# Mutating a nanobody against ribosomal protein bS6

The target is small ribosomal subunit protein bS6 from the Microgenomates group.

Target sequence: MRVCMYEMTVLFSPDLSSADLQLSQDAVEKVVTSNKGKIVEKQDWGRKLLSYKIKKRDEAVFQFYILELPCEVAQTVEHEVLLSNGVLRNLVVRKEDDNSKK

Starting nanobody, numbered sequentially along the chain: QVQLVETGGGLVQPGGSLKLSCAASGSISTFYYMGWYRQAPGKQRELVATMLIDGLIISEDSVKGRFTISRDNAKNTVYLQMNSLKPEDTAVYYCNAYDRRSIRGDYWGQGTQVTVSS

Backbone model:
């Protein structure tokens, strides 16, 4: 089973309480680990303004991840994260170098 | 390896404007994000504005309506237009980029000082 590296950004609703934000973040991370993935790095960027509205909000709580996933599950992870409570948007992009070097 | 070089910092009066430039040593079209952070003395480095690979710009609330990030892919350069400057904007401004082709990921410039003082 091949593993690939990914960047993932997740935008969480700015309307969540601190507790609900933590629950939403925990759920996102569970999607990753339930698909046999690993969170290599996590960066909490906090509340930020958006250049365009997403689901009628002009701000979001932004979190950036570096993930290691079985390459075939990336689309499943992207879809399941988007469906998680409190997620406005996510974007998963494969890093180019990690598999090409083998 | 990516090198980032900032220019455009300086001393300016409150209400003034500056335009910062960050030139990259290679193509910026493949960066996952590229933008600007700042760090004032005794404070943590904070995001000012960055442009994601899909074109979404995210920014700090304190600069809303005053700072505009833009880029020129042909020149491999990202700009920060800073208007209506306040003393609280005084900081070292760092260019930051994440190259998705690199295991290292994050790259930082050496920073350029912006000082807003009467």
């Amino acid at each position: 089973m091949r593993v690939c590296m990914y960047e993932m950004t997740v935008l969480f609703s700015p309307d969540l309480s601190s507790a609900d934000l933590q629950l939403s973040q925990d759920a996102v991370e569970k999607v990753v680990t339930s698909n046999k993935g690993k969170i290599v790095e996590k960066q909490d960027w906090g509340r930020k303004l958006l250049s365009y509205k997403i689901k009628k909000r002009d701000e979001a709580v932004f979190q950036f991840y570096i993930l290691e996933l079985p390459c075939e599950v990336a689309q499943t992870v992207e879809h399941e994260v988007l469906l998680s409570n409190g997620v406005l948007r996510n974007l998963v992009v494969r890093k180019e170098d990690d598999n090409s070097k083998k | 390896q990516v090198q980032l070089v900032e220019t455009g910092g300086g001393l300016v009066q409150p209400g003034g404007s500056l335009k910062l430039s960050c030139a990259a040593s290679g193509s910026i079209s493949t960066f996952y994000y590229m933008g600007w952070y700042r760090q004032a003395p005794g404070k943590q480095r904070e995001l000012v504005a960055t442009m994601l690979i899909d074109g979404l710009i995210i920014s700090e609330d304190s600069v809303k309506g005053r700072f505009t990030i833009s880029r020129d892919n042909a020149k491999n350069t990202v700009y920060l237009q800073m208007n209506s400057l306040k003393p609280e904007d005084t900081a070292v401004y760092y260019c930051n980029a994440y190259d998705r082709r690199s295991i290292r990921g994050d790259y930082w410039g050496q920073g350029t000082q912006v000082t807003v003082s009467s």

All structures here are models, and every stated effect on binding comes from a computed score of the interface rather than from an experiment.

## R100Y

R100Y, in CDR3, scores below the starting nanobody. The arginine lies against target E96, forming both a salt bridge and a backbone-to-backbone hydrogen bond with it. Tyrosine keeps the backbone bond and rests against target V93 and E96, but it has no charge to pair with the glutamate. Elsewhere, binder L52 loses contact with target F62. A bulky neutral ring may be a poor exchange for the arginine, though the contacts do not show which difference matters. The starting nanobody remains the template, the best design so far and the basis for the next mutant.

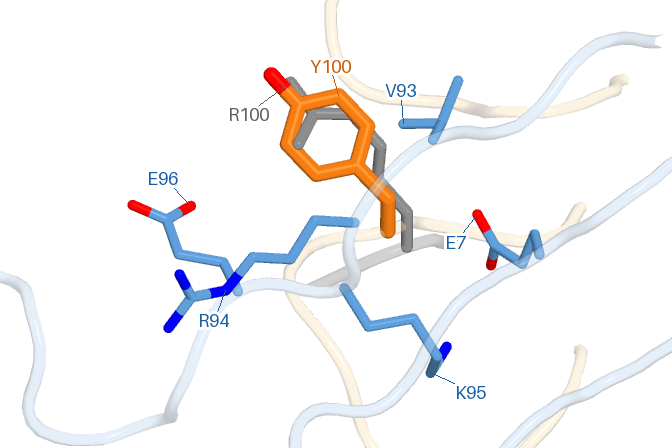
R100Y near target V93, K95 and E96, with the old side chain in gray, the new one in orange and target residues in blue. In every panel, a dashed line is a polar contact in that particular model; the text goes by what most predictions agree on, which may be fewer bonds.

## Y32P

The Y32P mutant comes out far behind in the prediction. This CDR1 tyrosine sits against E7, F64, L91 and V93 on the target's strands and hydrogen-bonds to target T9 and the backbone of L91. With proline, the nanobody cannot be placed reliably, so there are no new contacts to compare. Proline constrains the backbone, but the simpler inference is that an aromatic ring and its hydroxyl are both missed on this partly hydrophobic, partly polar patch.

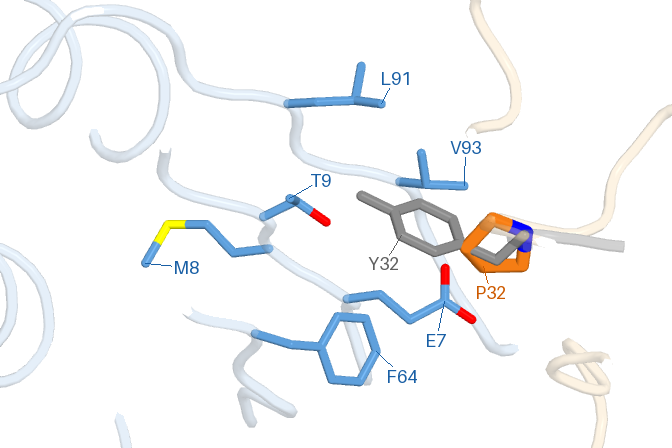
Y32P with target E7, T9, F64, L91 and V93.

## I58F

I58F, in CDR2, is superior to the template by the score. Phenylalanine meets the same target residues as isoleucine: W45, K48 and F62. Its broad, flat ring plausibly fits better among the aromatic side chains and the aliphatic stem of the lysine.

The surroundings also shift. Binder L56 gains contact with target R89, while binder Y33, T50 and L52 lose their packing against target F64, W45 and F62, respectively. The quality of the fit seems to matter more than the length of the contact list. The I58F mutant becomes the template.

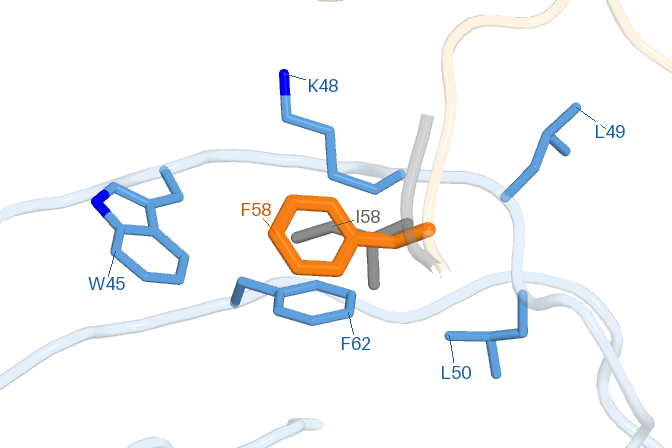
I58F among target W45, K48 and F62.

## D99F, R100N and I103V

Together, D99F, R100N and I103V in CDR3 are predicted to be helpful. In the template, binder R100 rests against target V93 and E96, forms the E96 salt bridge, and hydrogen-bonds to the backbones of R94 and E96. Asparagine keeps the bonds to both backbones and lies against target K95 instead. Binder D99 only grazes target K95, and F99 similarly grazes E7 and K95. Binder I103 has no stable contact, whereas V103 brushes target K95 and D98. In CDR2, I53 now reaches target V93.

No single mutation can be credited. A compact polar residue may suit the backbone bonding, and removing D99 may ease repulsion near target E7. Since this mutant also gives up the salt bridge, that loss is an incomplete explanation for R100Y. All three mutations join I58F in the template.

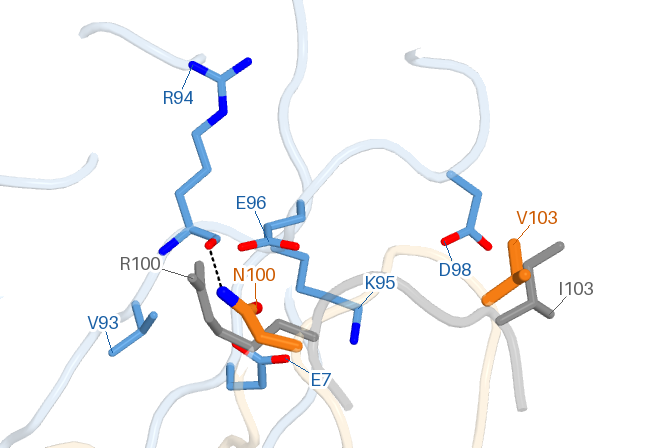
R100N and I103V beside target V93, R94, K95, E96 and D98.

## S29K, D54F and S102R

Combining S29K in CDR1, D54F in CDR2 and S102R in CDR3 gives a mutant that scores far below the template. Before the change, binder S29 is only marginally in contact with target E96, and S102 bonds to that residue backbone to backbone. Binder D54 forms a salt bridge with target R89 and leans on L91. The mutant has no dependable binding geometry. D54F is a reasonable suspect because it replaces the arginine's charge partner with a large hydrophobic ring, but the two added basic side chains could also contribute.

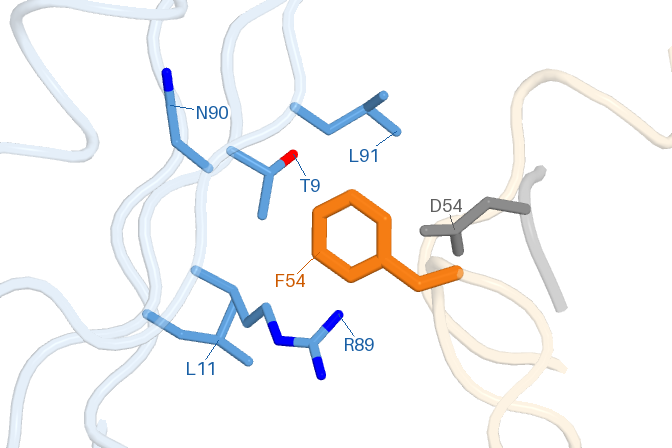
D54F near target T9, L11, R89 and L91.

## L52N, I57V and N100Q

The mutant carrying L52N and I57V in CDR2 and N100Q in CDR3 is far inferior by the score. In the template, binder L52 makes only glancing contact with target T9, R89 and L91. Binder I57 lies against target S51 and hydrogen-bonds to it through the main chain, while N100 bonds to the backbones of target R94 and E96.

The prediction does not settle on a pose for the mutant. Asparagine makes position 52 polar, valine shortens 57, and glutamine moves the amide at 100 one carbon farther out. Any of these might disturb the fit, and their effects cannot be separated.

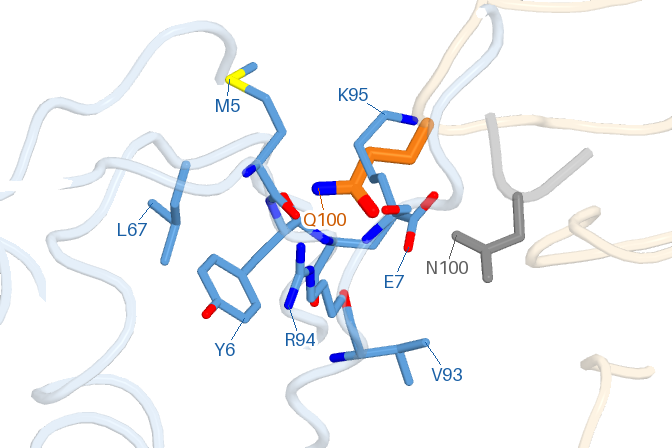
N100Q overlaid on the template's pose, near target E7, V93, R94 and K95.

## T30I

T30I, in CDR1, scores about level with the template. Threonine and isoleucine both just skim target E96. The position appears too peripheral for extra hydrophobic surface to matter, and the template keeps T30.

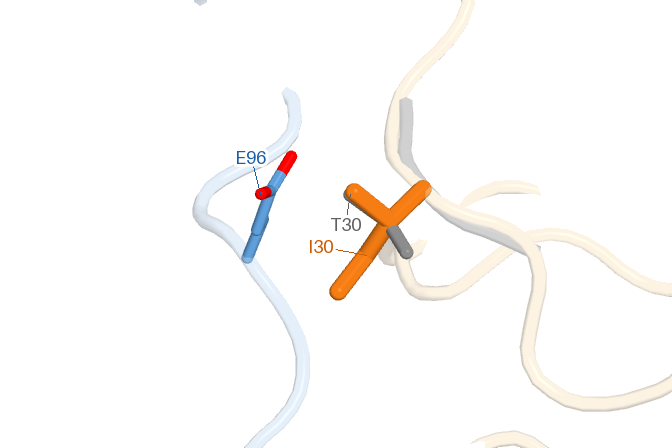
T30I beside target E96.

## Y32D

Y32D is predicted to be very harmful. The template's tyrosine still covers target E7, F64, L91 and V93 and bonds to T9, but the aspartate mutant yields no trustworthy complex. A short acidic side chain would leave the hydrophobic residues uncovered and bring negative charge close to target E7. Proline fares badly without any charge, so the missing tyrosine is the likely common cause.

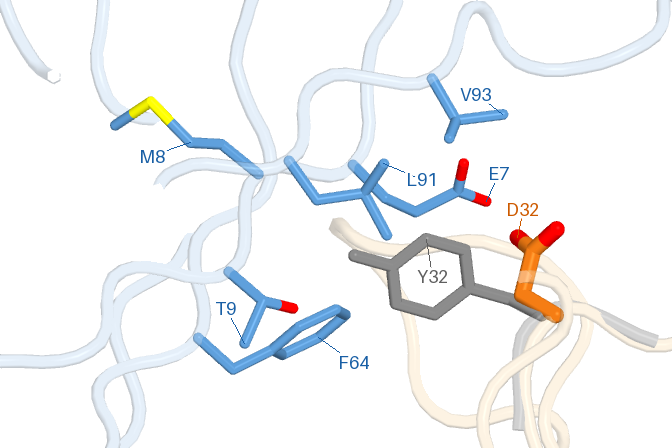
Y32D overlaid on the template's pose, with target E7, T9, F64, L91 and V93.

## Y33N

With Y33N, in CDR1, the nanobody falls far behind in the prediction. Binder Y33 rests against target W45, and with asparagine the placement of the whole nanobody becomes uncertain. A small amide probably cannot replace an aromatic face against tryptophan. The tyrosine may also support the neighboring binder loops.

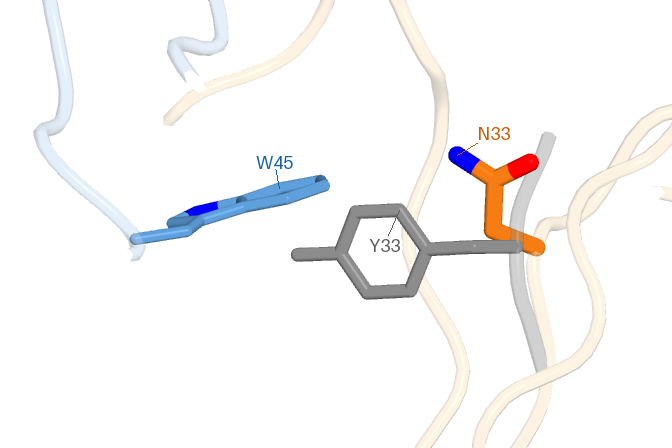
Y33N overlaid on the template's pose, next to target W45.

## Y98L

Y98L, in CDR3, scores far below the template. Binder Y98 lies against target E7 and F64 and hydrogen-bonds to K95. No reliable pose emerges with leucine, which is hydrophobic but shorter and has neither ring nor hydroxyl. Hydrophobicity alone seems insufficient where an aromatic target residue is flanked by charged ones.

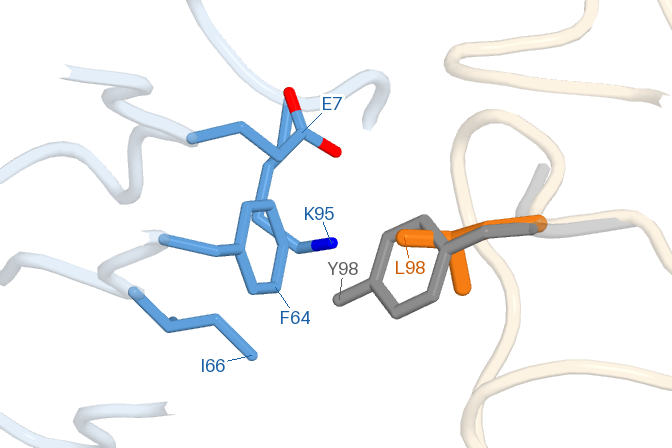
Y98L overlaid on the template's pose, with target E7, F64, I66 and K95.

## S29W

S29W is predicted to be harmless, with no clear gain. The CDR1 serine hardly reaches target E96, and even tryptophan only brushes E96 and D98. This acidic loop apparently leaves room for a large ring without offering it a pocket. The template keeps S29.

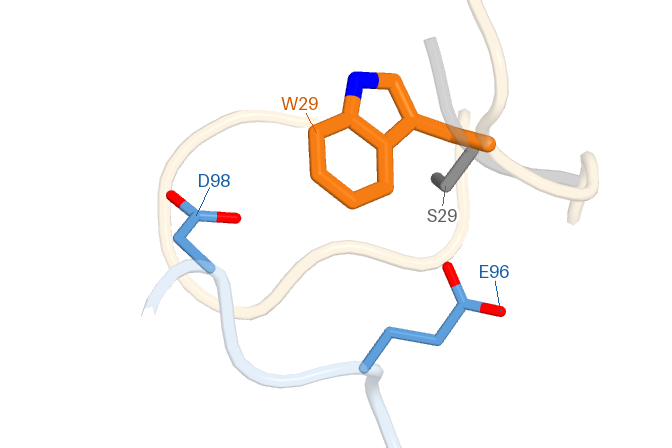
S29W near target E96 and D98.

## Y32K, F99Y and S102G

Y32K in CDR1, with F99Y and S102G in CDR3, is far inferior to the template by the score. The mutations replace the tyrosine on the target's F64, L91 and V93 patch, add a hydroxyl to a ring that grazes target E7 and K95, and loosen the backbone that bonds to target E96. The resulting complex is too uncertain to read contacts from. Y32K is the leading suspect, given the proline and aspartate results, although it is not tested alone. Lysine could in principle pair with target E7, but nothing here suggests that this compensates.

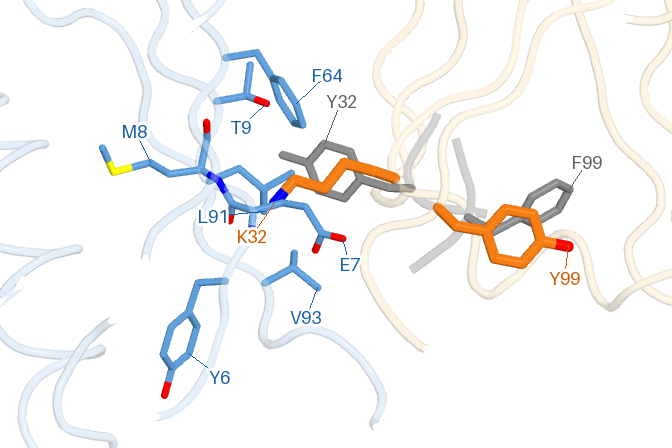
Y32K and F99Y overlaid on the template's pose, with target E7, T9, F64, L91 and V93.

## Y98F, R101S and V103A

The CDR3 combination Y98F, R101S and V103A comes out far behind in the prediction. In the template, binder Y98 and the backbone of R101 both hydrogen-bond to target K95, while V103 lightly contacts target K95 and D98. The mutant cannot be positioned with confidence. Phenylalanine keeps the ring at 98 but, like leucine, lacks the hydroxyl, so losing the bond to K95 would fit both results. The shortened side chains at 101 and 103 could also be responsible.

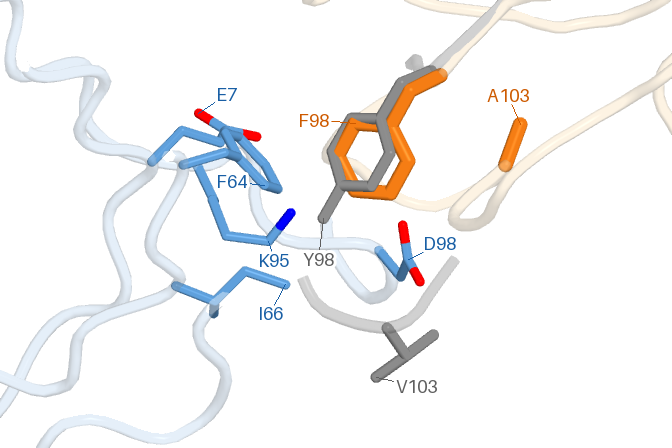
Y98F and V103A overlaid on the template's pose, with target E7, F64, I66, K95 and D98.

## L52Y

The score puts L52Y, in CDR2, far below the template. Binder L52 has only slight contact with target T9, R89 and L91, yet the tyrosine mutant has no credible pose. Such light contacts do not explain so large a drop. Leucine may fill a confined space or shape CDR2 in a way that tyrosine, and perhaps the earlier asparagine, cannot.

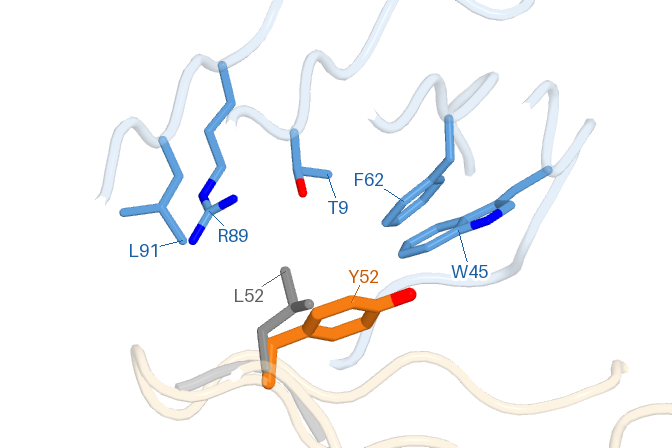
L52Y overlaid on the template's pose, with target T9, W45, F62, R89 and L91.

## S59D

S59D, in CDR2, is predicted to be harmful. Serine and aspartate make the same backbone-to-backbone hydrogen bond with target L49, but the neighboring framework residue E60 loses its salt bridge with target K48. A second negative charge may push the glutamate out of position. The template keeps S59.

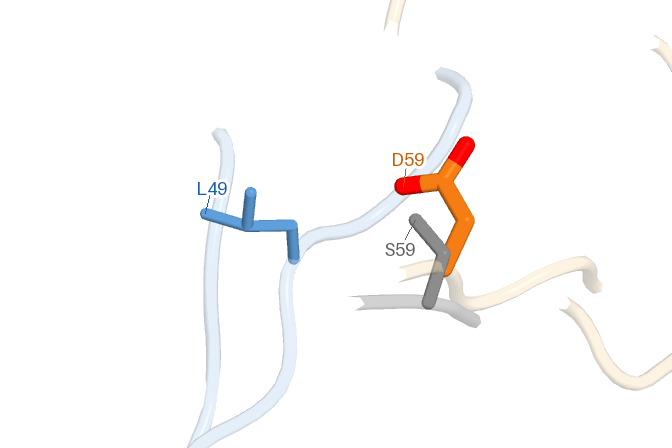
S59D beside target L49.

## S102A

S102A, in CDR3, comes out neither ahead nor behind in the prediction. Alanine preserves the backbone-to-backbone bond with target E96, and binder Y98 gains contact with target I66 to no evident benefit. The serine hydroxyl appears dispensable, as expected for a main-chain contact. The template is unchanged.

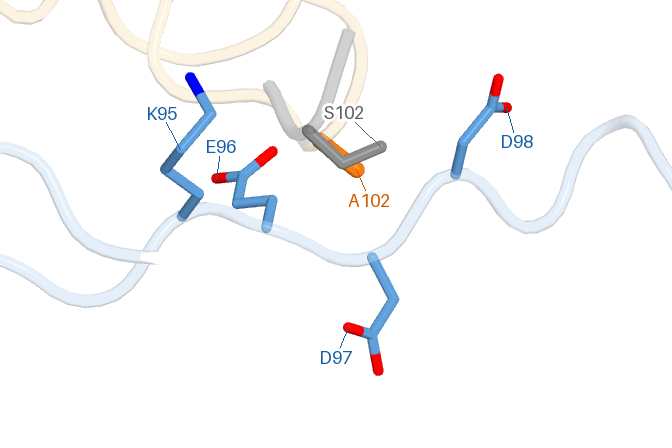
S102A next to target K95, E96, D97 and D98.

## The resulting design

The best design carries I58F, D99F, R100N and I103V. It scores far above the starting nanobody, and its interface is predicted with confidence.

Final sequence: QVQLVETGGGLVQPGGSLKLSCAASGSISTFYYMGWYRQAPGKQRELVATMLIDGLIFSEDSVKGRFTISRDNAKNTVYLQMNSLKPEDTAVYYCNAYFNRSVRGDYWGQGTQVTVSS

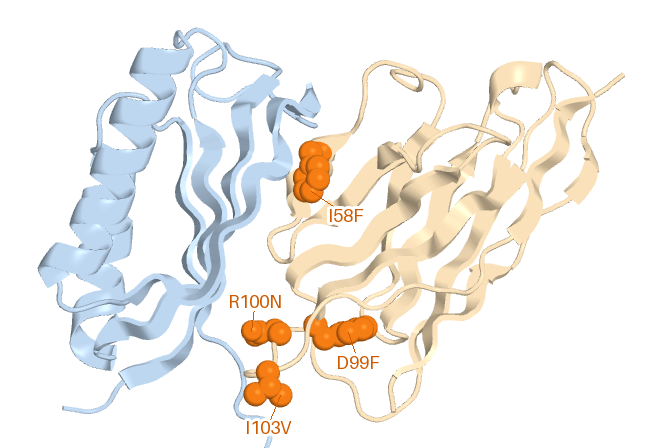
The whole final complex, with the target in pale blue, the binder in pale orange and side chains that differ from the start as orange spheres.

## What the predictions favor against bS6

The predictions favor aromatic side chains on the target's exposed strands. Binder Y32 covers target F64, L91 and V93 while bonding to T9, and binder Y98 spans target E7 and F64 while bonding to K95. Both sites appear to suit a ring with a polar tip. Around target W45, the predictions favor keeping binder Y33 and using phenylalanine rather than isoleucine at 58.

Main-chain hydrogen bonds hold the edges: binder I57 and S59 pair with target S51 and L49, and binder residues 100 to 102 run along target R94 to E96. The best design uses a compact asparagine at 100, alongside F99 and V103, and does without a salt bridge to target E96. It retains acidic partners for the target's basic residues, binder D54 for R89 and E60 for K48, though neither is mutated alone.

The predictions argue against nonaromatic replacements for the tyrosines at binder 32, 33 and 98, and against tyrosine at 52 or 100 and aspartate at 59. Tryptophan at 29, isoleucine at 30 and alanine at 102 are each tolerated but bring no predicted gain in binding.